# Tuning an antibody Fv against a cytoplasmic protein from Pseudomonadota

We began with an antibody Fv modelled against a bacterial cytoplasmic protein from Pseudomonadota. Every structure and binding effect here was computed, and none was measured.

The target: MTSHHLAVEAQAFRTSKERQREDAMQRAALQILCGIDLESVLAARKDEKAAAIRRLERLIERERLKGTGGHWSYDLNRHIALKQAFDRIRATMSPA

The starting design: VH: EVQLVESGGGLVQPGGSLRLSCAASGFTSSSTITHWVRQAPGKGLEWVASISPILDATYYADSVKGRFTISADTSKNTAYLQMNSLRAEDTAVYYCARNSALIYLEYWGQGTLVTVSS VL: DIQMTQSPSSLSASVGDRVTITCRASQSINNKLAWYQQKPGKAPKLLIYSASTLQSGVPSRFSGSRSGTDFTLTISSLQPEDFATYYCQQYKLFPWTFGQGTKVEIK

Computed backbone of the complex, before any changes:
Amino acid sequence: MTSHHLAVEAQAFRTSKERQREDAMQRAALQILCGIDLESVLAARKDEKAAAIRRLERLIERERLKGTGGHWSYDLNRHIALKQAFDRIRATMSPA
Amino acid sequence: EVQLVESGGGLVQPGGSLRLSCAASGFTSSSTITHWVRQAPGKGLEWVASISPILDATYYADSVKGRFTISADTSKNTAYLQMNSLRAEDTAVYYCARNSALIYLEYWGQGTLVTVSS
Amino acid sequence: DIQMTQSPSSLSASVGDRVTITCRASQSINNKLAWYQQKPGKAPKLLIYSASTLQSGVPSRFSGSRSGTDFTLTISSLQPEDFATYYCQQYKLFPWTFGQGTKVEIK
């Protein structure tokens, strides 16, 4: 086994951990701001997903305005996590 | 392995233009923001610009607004800094940097030198 | 804009000394502060993020702390390889800002 193989395996592990952290941040943002379990919404019916999307649009815009206004509660990581959750939900609503 | 490689630096006259590139490899997240940070010879670090593809947002330091444009080509995993109306005070080593999942400058390239001189 | 006031501008110390560098934010940034080390001719290297979390691969002699808007980087036992310039940086709000740097020289 070469050190190159160990380095490749180490990088793959770090990449997997990164994705897990992103997923956790997305779930936390949706739960804290909307009181909605992300897993439940991803498995929900289309009309429930549409309602979640509309709520997320308002929350994302509010966070954007906090950022431009320098609001003390603005958090760039949370802003990204909300957008990631929005994109994931919308992707499950693509026309079949 | 995560790598960032800057290119496009050089010598340019005041009022001229340059385009810097930051080629990235080993990144797996669309949430990654690419940043440009510069350092004038013998001076400290100065943030210049950032681009977030997922937020569809760009940010600029006041010193470069209207003269510099940050952009990205996600298909090439490359970010660009178009620098117009260059001034002597823009002379610096320009670093690109990227975050991973959390927003801080975890990964840095080697830097590319831009010299603006008559 | 958030100003980061870093002190001292430079210091000299002996191998084995405890070194403390401070950074003060002009307004609350919560824990959104990072510390970087830069050696001559090299890109900066992340040491600490979230004010006190040590980046992977960074020696345990480095630590960070926060008291309100005052942040401290400590090197518990200075080593010859710690000769470098250190920067704090806030990432709470754009524009992101750095302290002016602290040059650490080994006697």
């Amino acid at each position: 086994m070469t050190s190159h193989h160990l380095a490749v395996e180490a990088q793959a592990f770090r990449t997997s951990k990164e994705r897990q952290r992103e997923d956790a941040m997305q779930r936390a943002a949706l739960q804290i701001l909307c009181g909605i379990d992300l897993e439940s919404v991803l498995a929900a019916r289309k009309d429930e997903k549409a309602a979640a999307i509309r709520r997320l649009e308002r929350l994302i815009e509010r966070e954007r305005l906090k950022g431009t206004g320098g609001h003390w509660s603005y958090d760039l990581n949370r802003h990204i996590a909300l957008k990631q959750a929005f994109d994931r939900i919308r992707a499950t609503m693509s026309p079949a | 392995e995560v790598q960032l490689v800057e290119s496009g630096g050089g010598l340019v006259q005041p009022g001229g233009s340059l385009r810097l590139s930051c080629a990235a490899s080993g990144f797996t997240s669309s949430s990654t923001i690419t940043h440009w940070v510069r350092q004038a010879p013998g001076k400290g670090l100065e943030w210049v610009a950032s681009i977030s593809p997922i937020l569809d947002a760009t940010y600029y330091a006041d010193s470069v607004k209207g003269r510099f444009t940050i952009s990205a080509d996600t298909s090439k995993n490359t970010a660009y800094l178009q620098m117009n109306s260059l001034r002597a005070e823009d002379t610096a080593v320009y670093y690109c940097a990227r975050n991973s999942a959390l927003i801080y400058l975890e990964y840095w390239g080697q830097g590319t030198l831009v010299t603006v001189s008559s | 804009d958030i100003q980061m006031t870093q002190s001292p501008s430079s210091l000299s110390a002996s191998v084995g000394d405890r070194v403390t560098i401070t950074c003060r934010a002009s307004q609350s940034i919560n824990n959104k502060l990072a510390w970087y080390q830069q050696k001559p001719g090299k890109a900066p290297k992340l040491l600490i993020y979230s004010a006190s979390t040590l980046q992977s691969g960074v020696p345990s002699r480095f630590s960070g702390s926060r008291s309100g808007t005052d942040f401290t980087l400590t090197i518990s036992s200075l080593q010859p390889e710690d000769f470098a310039t250190y920067y704090c940086q806030q990432y709470k709000l754009f524009p992101w800002t750095f302290g002016q740097g602290t040059k650490v020289e080994i006697k």

Numbering runs sequentially along each chain. Binder residues carry VH or VL, and unprefixed residues belong to the target.

The Fv sat across two helical stretches and a loop. On the first helix, VH S29 hydrogen-bonded to E22, the VH A101 backbone bonded to E18, and VH L102 rested against M25. VH I33, VH I54, VH L55 and VH I103 covered the stretch from L76 to Q84. VL F94 and VL W96 met L76, while VL K92 and VL L93 engaged the preceding loop, where VL K32 formed a salt bridge with D75.

## VH S100->R

VH S100, in CDR-H3, only grazed E18 and R21. Arginine here was predicted to be deleterious. It formed a salt bridge with E18, but VH I54 lost contact with I80, so accommodating the long side chain may have shifted the binder.

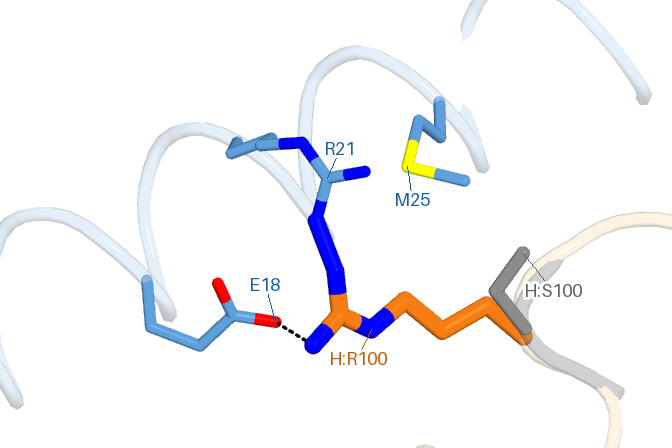
VH S100->R near E18, R21 and M25, with the old binder overlaid on the new pose, the old side chain gray, the new one orange and target residues blue. Only one of the repeated predictions is pictured each time, with dashes for its possible hydrogen bonds; the text follows the consensus of the predictions, so the two can differ.

## VL F94->N

VL F94, in CDR-L3, lay against L76. Asparagine brought a large predicted loss, and the mutant could not be placed reliably. A small polar amide was probably a poor replacement for a ring covering leucine.

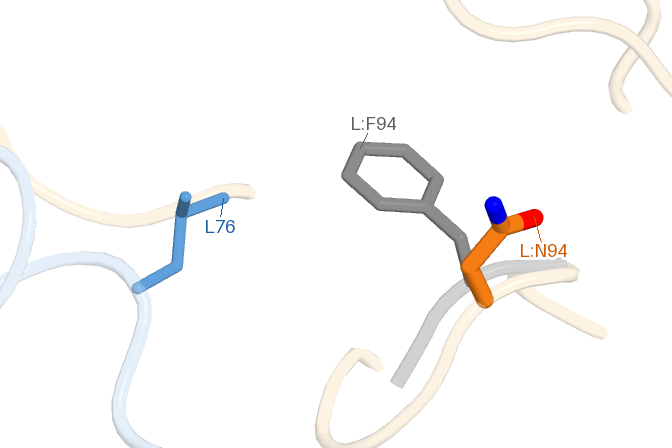
VL F94->N beside L76, with the mutant overlaid on the earlier pose.

## VH S29->Y

VH S29, in CDR-H1, hydrogen-bonded to E22. The substitution was predicted to be neutral. Tyrosine merely brushed E22, suggesting that the serine's bond was dispensable here.

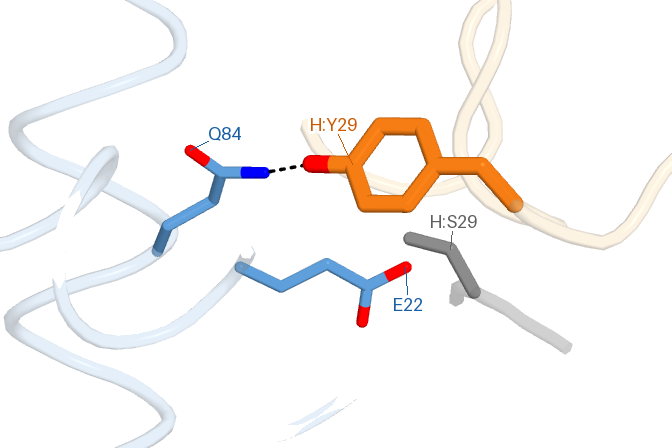
VH S29->Y with E22 and Q84.

## VH I54->F

VH I54, in CDR-H2, touched I80, K83 and Q84, and its backbone bonded to K83. Phenylalanine ranked about the same. It covered the same residues without that bond, so either hydrophobe seemed to serve. We kept isoleucine.

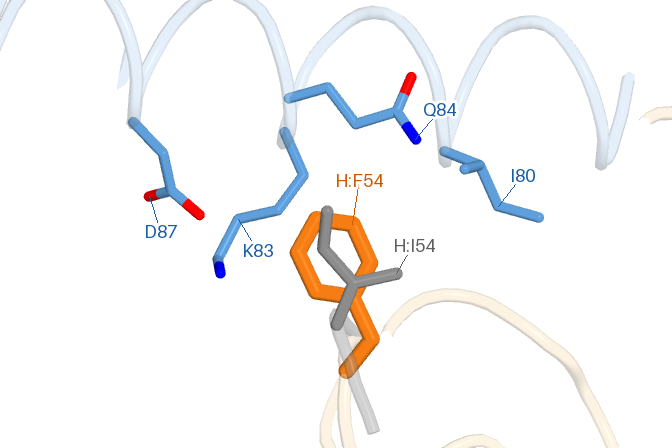
VH I54->F with I80, K83, Q84 and D87.

## VH F27->Y

VH F27 had no consistent contact with the target. Tyrosine was predicted to be beneficial, and this mutant became the running best. The ring settled against T15 and E18, and the residue hydrogen-bonded to E22. The added hydroxyl plausibly gave it a foothold on this acidic face.

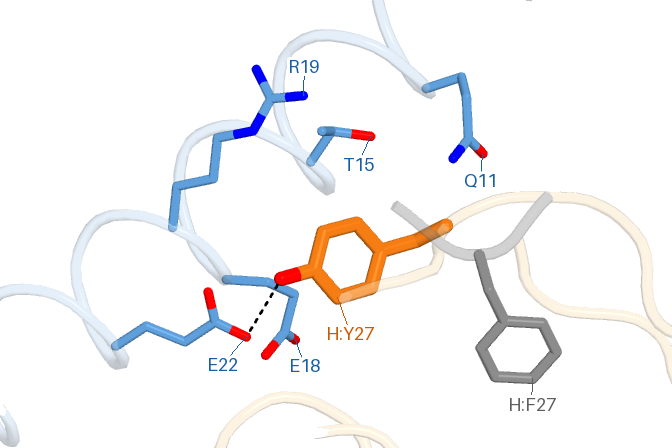
VH F27->Y with Q11, T15, E18, R19 and E22.

## VH S31->H + VH L102->T

In the running best, VH S31 bonded to E22 and VH L102 leaned on M25. The pair ranked lower. Histidine bonded to E22 and Q84 and touched I80, but threonine scarcely reached M25 or N77, and VH I103 lost its hold on N77 and I80. A loosened CDR-H3 may have outweighed the new bond.

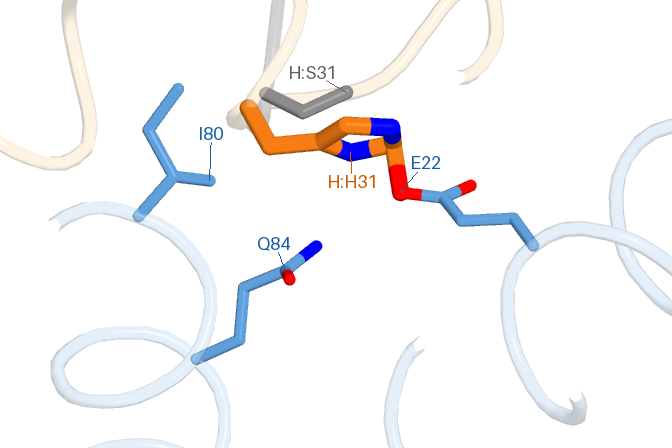
VH S31->H with E22, I80 and Q84.

## VH S29->Y + VH A101->F

VH S29 still bonded to E22, while VH A101 touched R21 and bonded to E18 through its backbone. Together, the substitutions gave a predicted gain, and both were carried forward.

VH F101 spread over M25, Q26 and A29, and VH Y29 bonded to E18 while contacting E22 and M25. VH Y27 extended to R19 and the VH S30 backbone bonded to E22, although VH S31, VH I33 and VH L102 lost contacts. Covering the nonpolar M25 and A29 probably helped. Still, the earlier neutral tyrosine was tested in another background, so we could not credit phenylalanine alone.

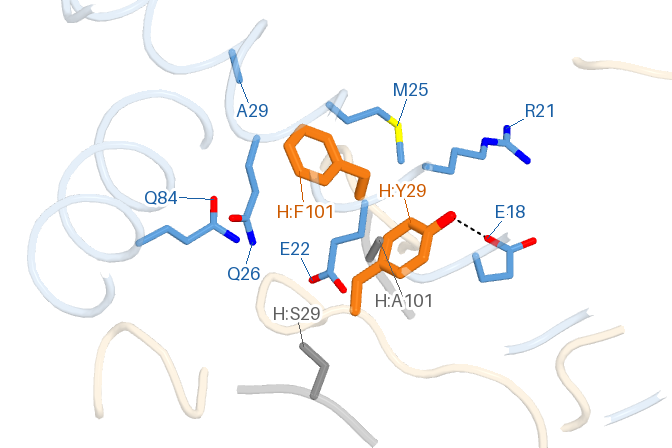
VH S29->Y + VH A101->F with E18, R21, E22, M25, Q26, A29 and Q84.

## VH Y27->W + VH S30->Q

VH Y27 now spanned T15, E18, R19 and E22, and VH S30 bonded to E22, Q26 and Q84. Replacing both was predicted to be damaging. Tryptophan found no lasting contact, and glutamine only skimmed E22. The larger side chains probably fitted this polar network poorly, and new VH I33 contacts with L76 and I80 did not compensate.

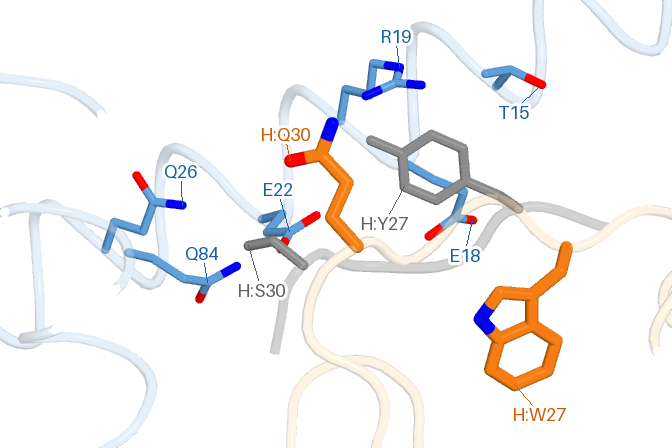
VH Y27->W + VH S30->Q with T15, E18, R19, E22, Q26 and Q84.

## VH L102->Y + VH I103->T

By this point VH L102 only grazed N77, while VH I103 rested on L76, N77 and I80. This mutant ranked higher and became the running best. VH Y102 reached M25 and N77, as VH Y29 let go of M25. VH T103 gave up I80, kept L76, and bonded to N77 through both backbone and side chain. A ring for the methionine and a hydroxyl for the asparagine offered a plausible explanation, though neither was tested alone.

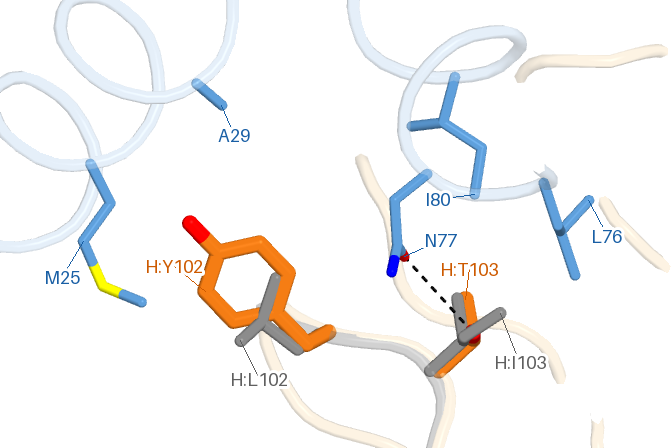
VH L102->Y + VH I103->T with M25, A29, L76, N77 and I80.

## VH S31->T + VH S100->G

VH S31 sat loosely near I80 and Q84, and VH S100 had no stable contact. The combination was predicted to be tolerated, without a gain, and was not kept. Threonine fitted more closely against I80 and Q84, apparently to little effect, while glycine remained out of contact.

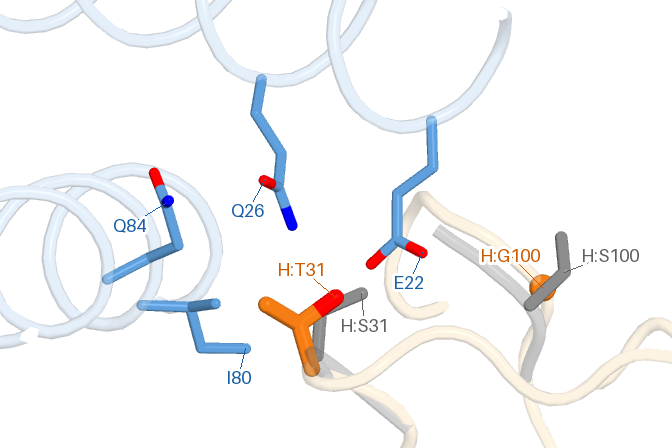
VH S31->T + VH S100->G with E22, Q26, I80 and Q84.

## VH Y29->L + VH S30->L

VH Y29 bonded to E18 and lay against E22, and VH S30 linked E22, Q26 and Q84. The double leucine ranked far lower. Neither new residue engaged the target, and VH Y27 came away from T15, E18 and R19. Without polar side chains here, the loop seemed to lose its grip.

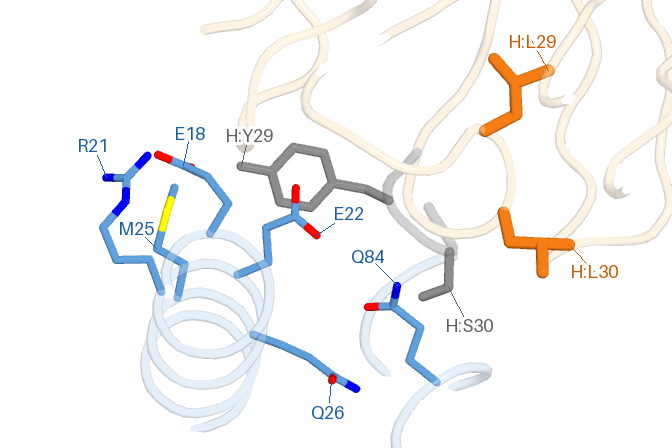
VH Y29->L + VH S30->L with E18, R21, E22, M25, Q26 and Q84.

## VH Y29->P + VH F101->Y

VH Y29 engaged E18 and E22, and VH F101 covered M25, Q26 and A29. Here the outcome was a predicted loss. Proline hardly met E22. VH Y101 bonded to E18 and touched R21, E22 and M25, leaving Q26 and A29. VH Y27, VH S30 and VH Y102 also lost contacts. Either the constraining proline or the relocated ring could have unsettled its neighbours.

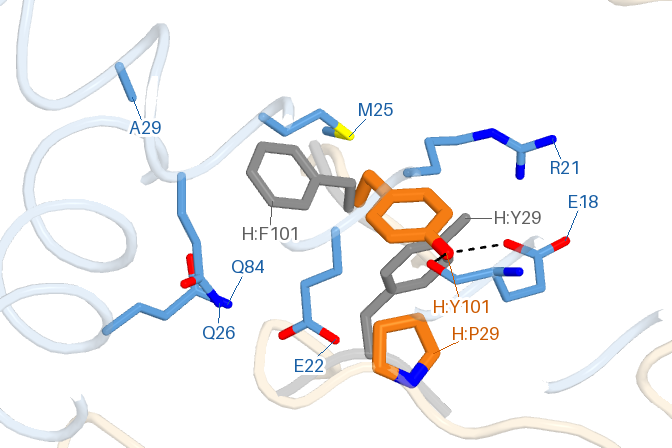
VH Y29->P + VH F101->Y with E18, R21, E22, M25, Q26, A29 and Q84.

## VH Y29->L

This time VH Y29, with its E18 bond and E22 contact, was the only residue changed. Leucine was predicted to be strongly deleterious. It made no sustained contact, and VH Y27 lost T15, R19 and its bond to E22. Since serine and tyrosine had both served here, a purely aliphatic side chain may have disturbed the loop's seating on the acidic surface.

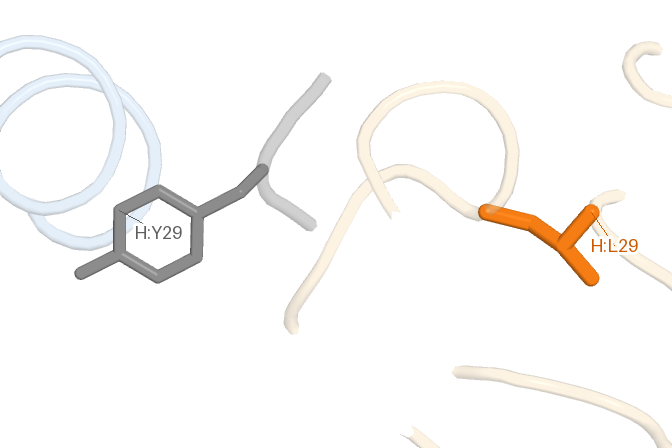
VH Y29->L with the old binder overlaid on the new pose, and no target residue near enough to draw.

## VH I54->K + VH L55->Y

VH I54 covered I80, K83 and Q84, and VH L55 covered H79, I80 and K83. The mutant suffered a large predicted loss and had no trustworthy pose. Lysine may have been repelled by K83, or tyrosine may have been too bulky, but we could not separate these possibilities.

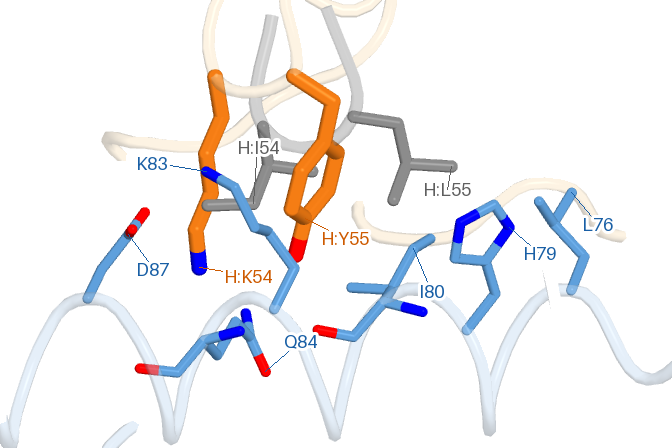
VH I54->K + VH L55->Y overlaid on the earlier pose, with L76, H79, I80, K83, Q84 and D87.

## VH L55->I + VL K92->L

VH L55 touched H79, I80 and K83, while VL K92 bonded to the backbone of W72 and Y74. These substitutions were predicted to be highly damaging. Isoleucine retained leucine's partners, but VL L92 lost the bonds and only brushed the loop. That made the missing lysine the likelier cause, although it was not isolated.

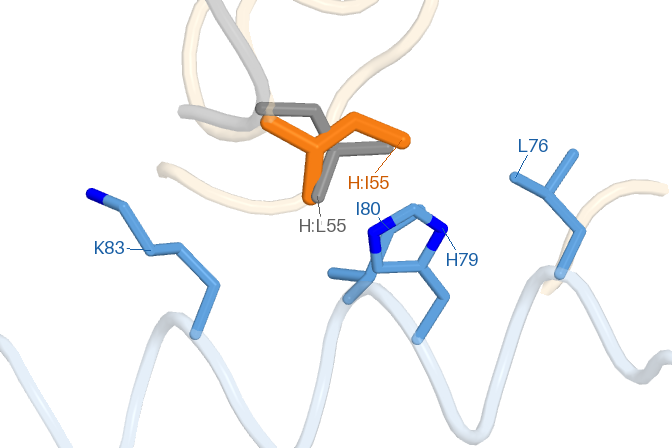
VH L55->I with L76, H79, I80 and K83.

## VH S100->G

VH S100 had no persistent target contact. Glycine alone was predicted to be neutral and was not adopted. It stayed out of contact too, while VH F101 gained E22, VH Y27 lost T15, and VH Y29 lost its bond to E18. That bond alone therefore seemed unlikely to explain why position 29 mattered.

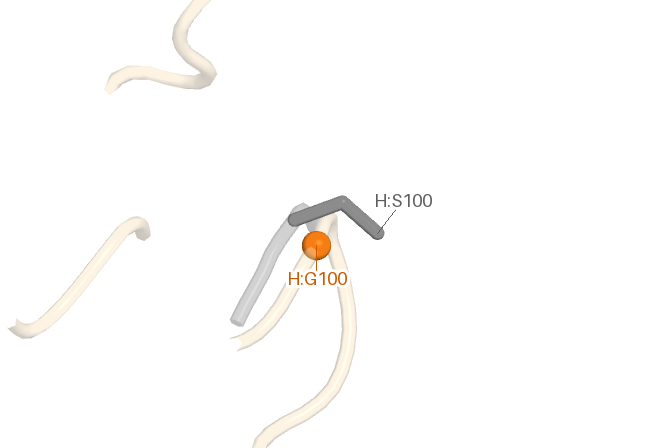
VH S100->G, with no target residue near enough to draw.

## What this target wanted from a binder

The best design carried VH F27->Y + VH S29->Y + VH A101->F + VH L102->Y + VH I103->T. It ranked far higher than the start, with a confidently predicted interface.

The final design: VH: EVQLVESGGGLVQPGGSLRLSCAASGYTYSSTITHWVRQAPGKGLEWVASISPILDATYYADSVKGRFTISADTSKNTAYLQMNSLRAEDTAVYYCARNSFYTYLEYWGQGTLVTVSS VL: DIQMTQSPSSLSASVGDRVTITCRASQSINNKLAWYQQKPGKAPKLLIYSASTLQSGVPSRFSGSRSGTDFTLTISSLQPEDFATYYCQQYKLFPWTFGQGTKVEIK

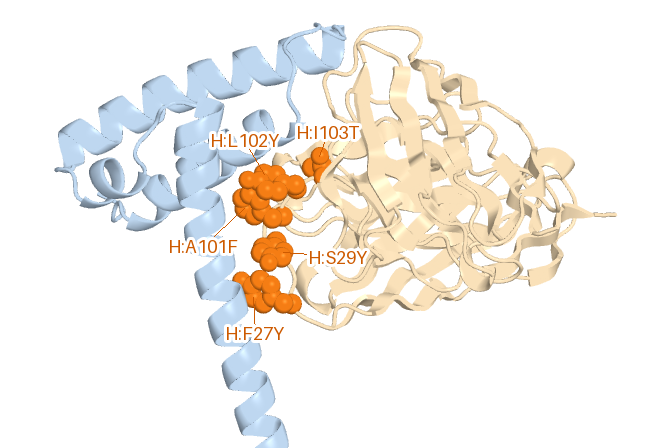
The final complex, with the target pale blue, the binder pale orange and side chains that differ from the start as orange spheres.

Along the acidic face around E18 and E22, the predictions favored hydroxyl-bearing residues: VH Y27, VH Y29 and VH S30. Around M25 they favored the rings of VH F101 and VH Y102, with VH T103 bonding to N77, though these arrived in paired substitutions. They also favored keeping hydrophobes at VH 54 and VH 55 over I80, VL F94 against L76, and VL K92 at the target's loop backbone. The salt bridge from VL K32 to D75 persisted but was never tested.

The predictions argued against leucine at VH 29, asparagine at VL 94, and arginine at VH 100, where small residues sufficed. Paired substitutions also cautioned against enlarging VH 27 and VH 30 together, or putting lysine and tyrosine at VH 54 and VH 55. Overall, they favored new contacts that left the rest of the binder well seated.